Target, an HMA domain-containing protein from Thermotoga: MRRLNYFMLKGAKTEEDYKRVKEAIEKLDGVFKVDYEMAAEVVGVDYDDEKVSKEQIKSAVDSLGYTLII

Starting binder, a nanobody: EVQLVESGGGLVQAGGSLRLSCAASGFTVSDYLMGWYRQAPGKQRVVVAVIVFNGAAVYANSVKGRFTISRDNAKNTVYLQMNSLKPEDTAVYYCARFTFTRYYTGFSWGQGTQVTVSS

Backbone model:
Amino acid sequence: MRRLNYFMLKGAKTEEDYKRVKEAIEKLDGVFKVDYEMAAEVVGVDYDDEKVSKEQIKSAVDSLGYTLII
Amino acid sequence: EVQLVESGGGLVQAGGSLRLSCAASGFTVSDYLMGWYRQAPGKQRVVVAVIVFNGAAVYANSVKGRFTISRDNAKNTVYLQMNSLKPEDTAVYYCARFTFTRYYTGFSWGQGTQVTVSS
């Protein structure tokens, strides 16, 4: 099923940090769109939950040294 | 039609309190990221507080411990409780809805409500 979720992001401070997170999530198969609002500390992800799980999205982000709250 | 109507602004002395309200129509506030932003004269509009789907809140460092964002889903209304107000809090306060869809990312804004904090 196609999902559009916001996730809180901890540990990212600069726009470059958020761009790194966006790019990492976009590489996952089943992700259609990623964007962010730094002021709210959120990342929005539009994805197919039959191809990628929110746990896999979190794993990709956390491996960069940040923390995505699912 | 999406509408956001702010109220509750006014003139208050430093150390005082105000509660801002944002009455929303055309959508359900709990389905969106909602927030309060403010703009001082000659400055950029900046975030004050945001409330997300699950009710979690994020605050600008300058207002942490003094301001509380909340919502009443039955009234489709978002609030900003502002305590221990400082002259630096003087600004026009805007209610905002953040929209992230397949085709659009951006904000819907209210008209704003003036908050003036005197020393």

The site lies mostly on the target's strands. At the start, binder Leu33, Phe53, Phe98 and Phe100 surround target Tyr6, and CDR3 reaches target Lys33, Asp35 and Glu37. Binder Val47, Val50 and Val58 cover a patch formed by target Met8, Ala39 and Ala40. Numbering runs sequentially along each chain, without an antibody scheme. All structures and outcomes here are computed predictions, untested by experiment.

Q: What happens on changing binder Phe98 to Trp, in CDR3?

A: The edit is expected to enhance affinity, and this design becomes the baseline for further edits. Phe98 rests on target Tyr6 and Glu37, while Trp also reaches Asp35 and Tyr36. The larger ring probably covers the strand surface more fully.

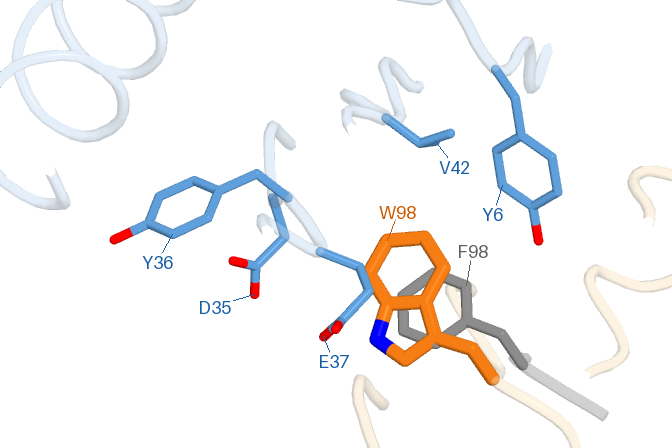
Phe98 to Trp, with the old side chain gray, the new one orange, and target Tyr6, Asp35, Tyr36 and Glu37 blue. Each close-up shows one of several predicted models, with close polar atoms joined by dashes; the discussion ignores those that don't recur across predictions.

Q: How does binder Phe53 to Gln, in CDR2, compare?

A: It is predicted to be tolerated, with no gain, so the baseline stays. Gln keeps the contact with target Tyr6 and hydrogen-bonds to its backbone, and the backbone of binder Trp98 also bonds to that tyrosine. These bonds may simply offset the loss of the ring.

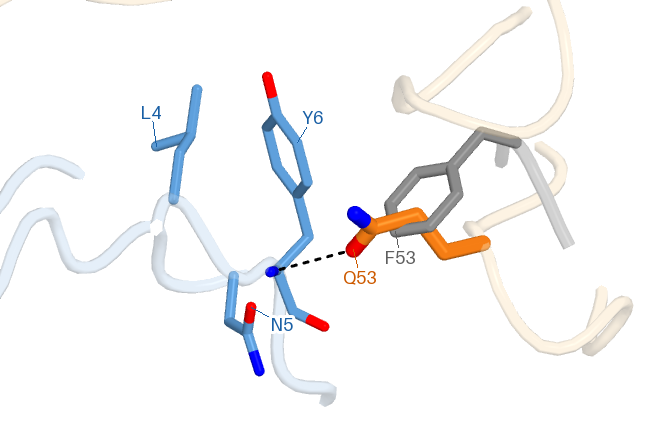
Phe53 to Gln beside target Leu4, Asn5 and Tyr6.

Q: What follows from binder Phe100 to Ser, in CDR3?

A: A large drop in affinity is predicted, and Phe stays. Its ring spans target Leu4, Tyr6, Lys33, Val34, Asp35, Gly44 and Val45, whereas the Ser design cannot be placed reliably. A small polar side chain probably leaves too much of this patch uncovered.

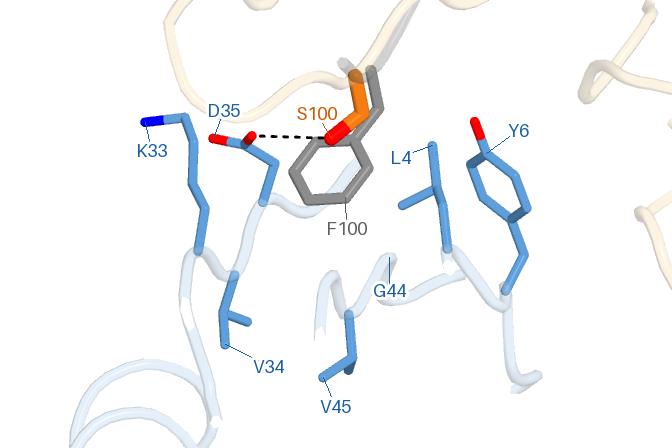
Phe100 to Ser with target Leu4, Tyr6, Lys33 and Asp35.

Q: What about binder Arg102 to Asp together with Tyr104 to Asn, both in CDR3?

A: The pair is predicted to be damaging and is dropped. In the baseline, Arg102 lies against the like-charged target Arg2, and Tyr104 only grazes target Lys33. An acid might seem a good match for Arg2, but the new binding geometry is too uncertain to explain the loss or blame either edit.

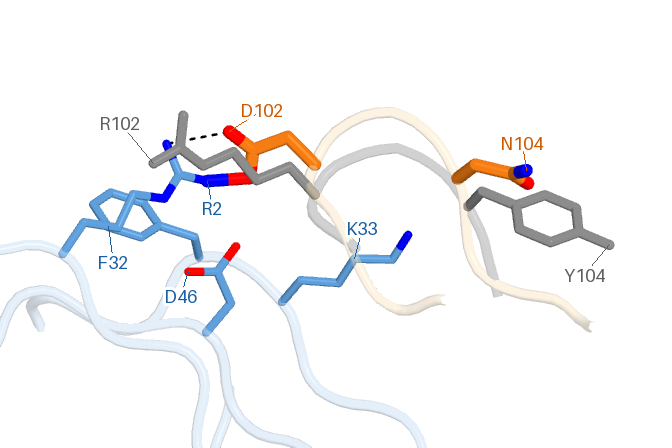
Arg102 to Asp and Tyr104 to Asn near target Arg2, Phe32, Lys33 and Asp46.

Q: How does binder Phe100 to Trp fare?

A: It is expected to reduce affinity, so the baseline holds. The broad contact of Phe100, from target Leu4 to Val45, gives way to a complex with no dependable arrangement. Taken with the Ser result, this suggests that the position wants hydrophobic character but has limited room.

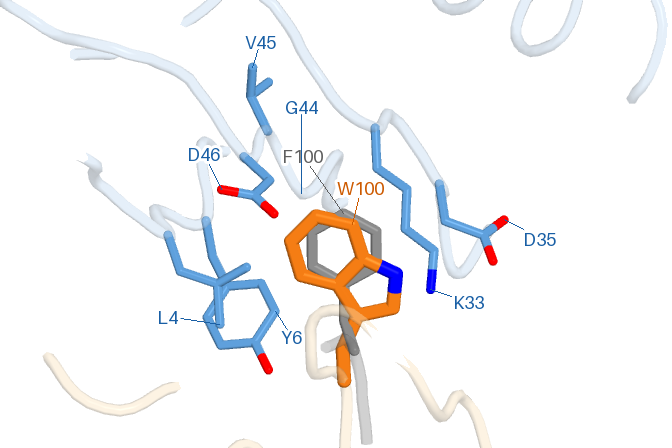
Phe100 to Trp among target Leu4, Tyr6, Lys33 and Gly44.

Q: What if binder Leu33 to Met, in CDR1, accompanies Phe53 to Gln?

A: The combination is predicted to be advantageous, and both edits enter the baseline. Leu33 touches only target Val42 in the preceding baseline, while the longer, flexible Met adds Tyr6, Glu37 and Ala40. Gln53 stays against target Tyr6 and hydrogen-bonds to the backbones of Leu4 and Tyr6.

Elsewhere, binder Tyr32 and Val52 meet target Tyr6, binder Ala56 meets target Met8, and binder Phe100 loses target Val34 and Asp35. Gln53 alone is neutral, so Met33 probably contributes, either by itself or in partnership with it.

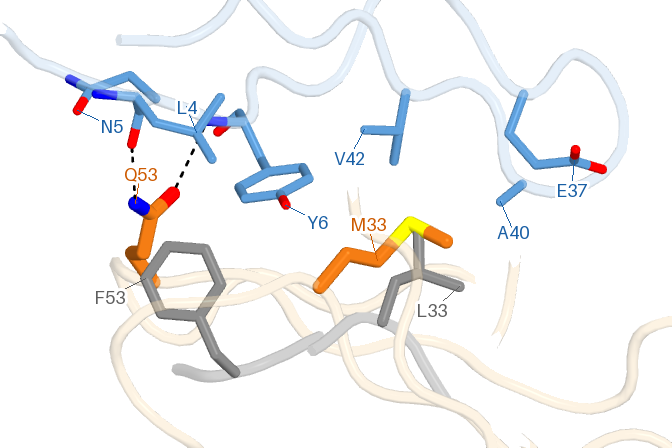
Leu33 to Met and Phe53 to Gln with target Leu4, Tyr6, Glu37, Ala40 and Val42.

Q: What is the effect of binder Arg102 to Trp?

A: Predicted affinity is about the same, and Arg stays. Trp removes the positive charge near target Arg2 but only brushes Lys33, which suggests that the repulsion costs little.

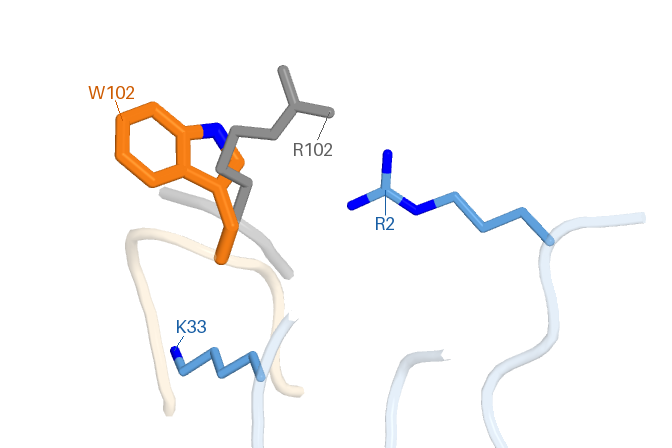
Arg102 to Trp near target Arg2 and Lys33.

Q: Where does binder Val58 to Asn, in CDR2, lead?

A: Affinity is expected to rise, and Asn58 is carried forward. Val offers only a contact with target Met8. Asn preserves it and adds hydrogen bonds to target Glu41 and the backbone of Ala40, so an amide seems to suit the polar rim of this patch.

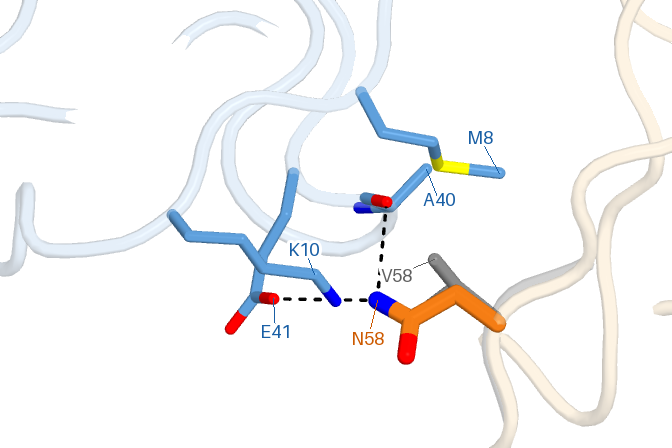
Val58 to Asn beside target Met8, Lys10, Ala40 and Glu41.

Q: And binder Phe107 to Asn, in CDR3?

A: This edit is predicted to be damaging and is set aside. Phe107 lies against target Glu37, while Asn finds no lasting contact. The ring probably covers the nonpolar stem of the glutamate, which the shorter amide does not.

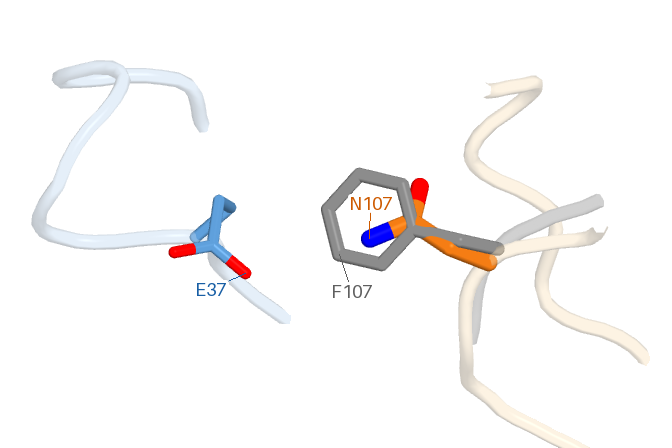
Phe107 to Asn next to target Glu37.

Q: How does the design respond to binder Ala56 to Thr, in CDR2?

A: Little change in affinity is expected, and the baseline keeps Ala. Both residues sit against target Met8, and the added hydroxyl gains no partner.

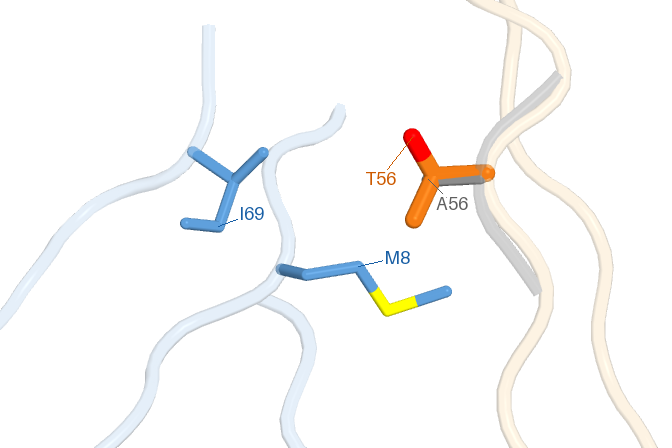
Ala56 to Thr with target Met8 and Ile69.

Q: What comes of pairing binder Thr99 to Met with Thr101 to Asp, in CDR3?

A: The pair is predicted to be tolerated but is not adopted. Position 99 skims target Tyr6 either way. Position 101 bonds to target Lys33 through its own backbone, which Asp can do as well. Binder Thr105 loses its contacts with target Lys33 and Asp35, at no evident net cost.

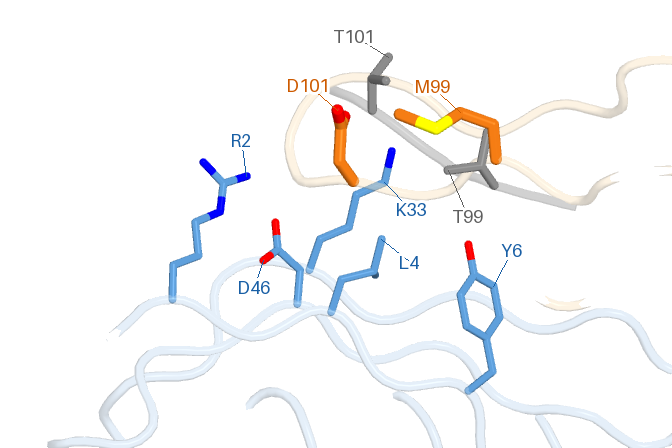
Thr99 to Met and Thr101 to Asp near target Leu4, Tyr6 and Lys33.

Q: How do binder Tyr32 to Phe, in CDR1, and Asn54 to Phe, in CDR2, fare together?

A: They are expected to reduce affinity, and neither is kept. Either ring at position 32 contacts target Tyr6. Asn54, however, hydrogen-bonds to the backbone of target Ile70, while Phe merely brushes target Lys54. That lost bond is a plausible cause, though neither edit is tested alone.

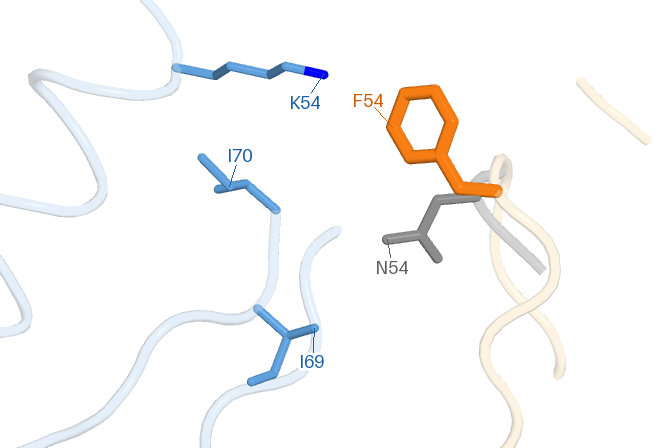
Asn54 to Phe beside target Lys54, Ile69 and Ile70.

Q: What does binder Arg102 to Lys do?

A: It is predicted to be neutral, leaving the baseline as it is. Arg102 has no stable target partner in this baseline, and Lys makes only glancing contact with target Lys33, so little seems to be at stake.

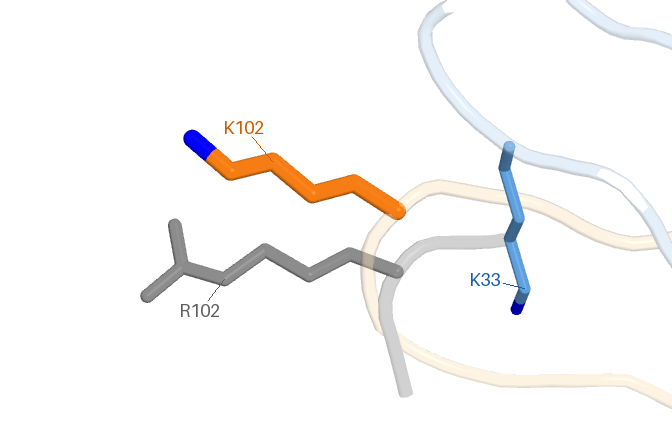
Arg102 to Lys near target Lys33.

Q: What is the outcome of binder Met33 to Tyr?

A: Expected affinity hardly moves, and Met remains. Tyr keeps the contacts with target Tyr6, Ala40 and Val42 and adds Glu37, which Met no longer reaches in this baseline. Losses elsewhere may cancel that gain, as binder Asn54, Thr105 and Phe107 let go of target Ile70, Asp35 and Glu37, respectively.

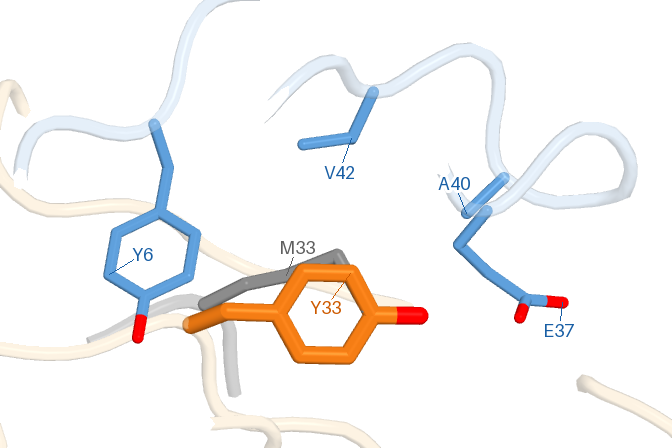
Met33 to Tyr among target Tyr6, Glu37, Ala40 and Val42.

Q: What happens with binder Tyr32 to Ala plus Phe100 to Val?

A: This design is expected to enhance affinity and becomes the baseline. Ala32 gives up most of the contact with target Tyr6. Val100 keeps target Lys33, Asp35 and Gly44, releases Leu4, Val45 and Asp46, and settles against Tyr6, bonding to it through its own backbone.

Binder Thr101 now touches target Leu4, while binder Arg102 meets target Phe32 and makes a backbone hydrogen bond to target Asp46. Bonds from binder Trp98 to target Tyr6, and from binder Thr101 and Thr105 to target Lys33, disappear. Val, smaller but still hydrophobic, may let CDR3 reseat itself, although the credit cannot be divided between the edits.

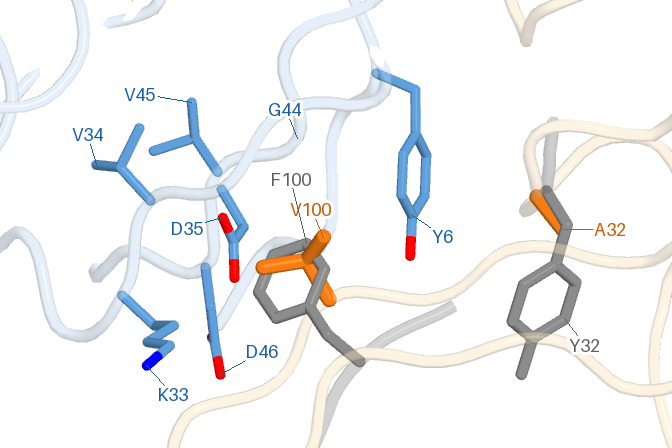
Phe100 to Val and Tyr32 to Ala with target Tyr6, Lys33, Asp35, Gly44 and Asp46.

Q: How does binder Ala57 to Thr, in CDR2, compare?

A: It is predicted to be tolerated without benefit, so Ala stays. Either residue scarcely reaches target Met8. Binder Asn58 loses a hydrogen bond to target Lys10, apparently with little consequence.

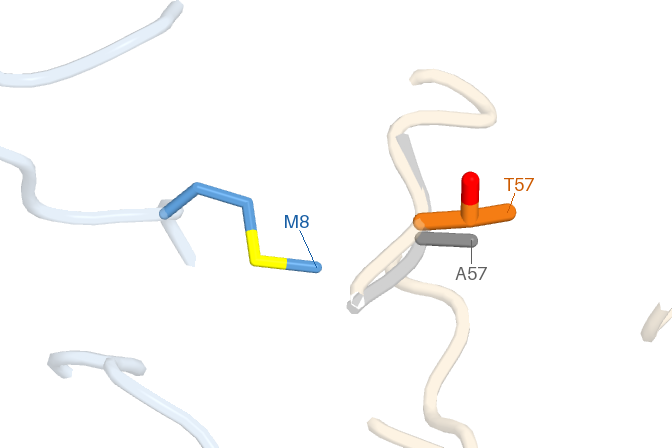
Ala57 to Thr next to target Met8.

Q: What results from binder Met33 to Leu with Thr99 to Glu?

A: Reduced affinity is predicted, and the baseline stands. Leu keeps target Tyr6 and Val42 but loses Ala40, while Glu99, like Thr, only grazes target Tyr6. Thinner packing at position 33 may be responsible, but the new charge could also matter.

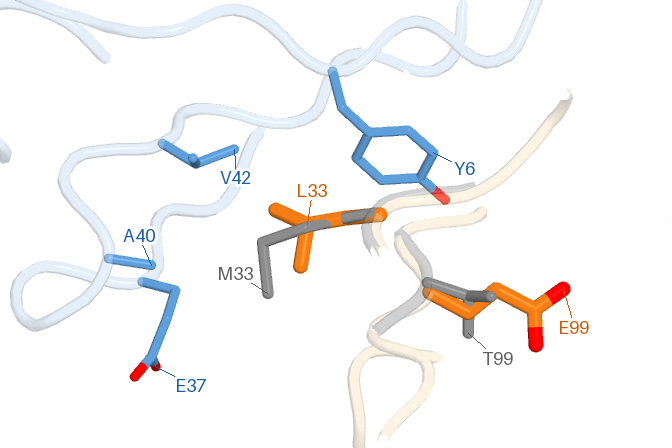
Met33 to Leu and Thr99 to Glu near target Tyr6, Glu37, Ala40 and Val42.

The best design overall: EVQLVESGGGLVQAGGSLRLSCAASGFTVSDAMMGWYRQAPGKQRVVVAVIVQNGAANYANSVKGRFTISRDNAKNTVYLQMNSLKPEDTAVYYCARWTVTRYYTGFSWGQGTQVTVSS

It carries Tyr32 to Ala, Leu33 to Met, Phe53 to Gln, Val58 to Asn, Phe98 to Trp and Phe100 to Val. Its interface is modelled with confidence, and it is predicted to be a large improvement on the start.

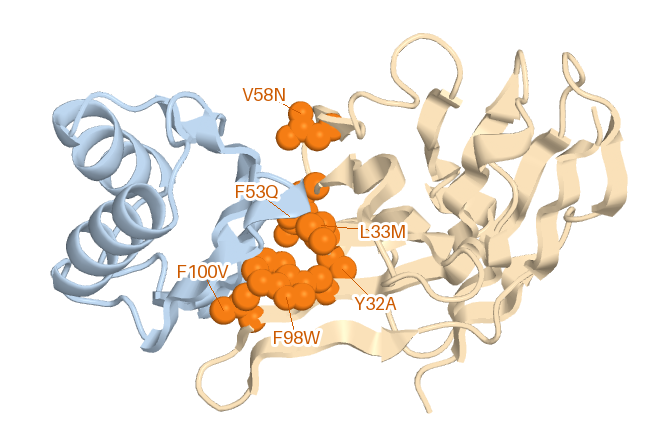
The whole final complex, with the target pale blue, the binder pale orange and the side chains that differ from the start as orange spheres.

Against this target, the predictions favor a binder that packs around target Tyr6 and across the neighboring strands. That means a broad aromatic Trp at binder position 98, Met or Tyr at 33 reaching target Ala40 and Val42, and Phe at 107 over target Glu37. Binder position 100 does best with a hydrophobic residue no larger than Phe, with Val favored in combination with Ala32. Binder Val47, Val50 and Val52 supply further nonpolar contact.

Around this core, the predictions favor amides that can bond to the target's backbone: binder Gln53, alongside Met33, to target Leu4 and Tyr6, binder Asn54 to target Ile70, and binder Asn58 to target Ala40. The single edits at binder positions 56, 57 and 102 offer no predicted gain. The predictions argue against Ser or Trp at 100 and Asn at 107, and against the binder pairs Asp102 with Asn104, Phe32 with Phe54, and Leu33 with Glu99.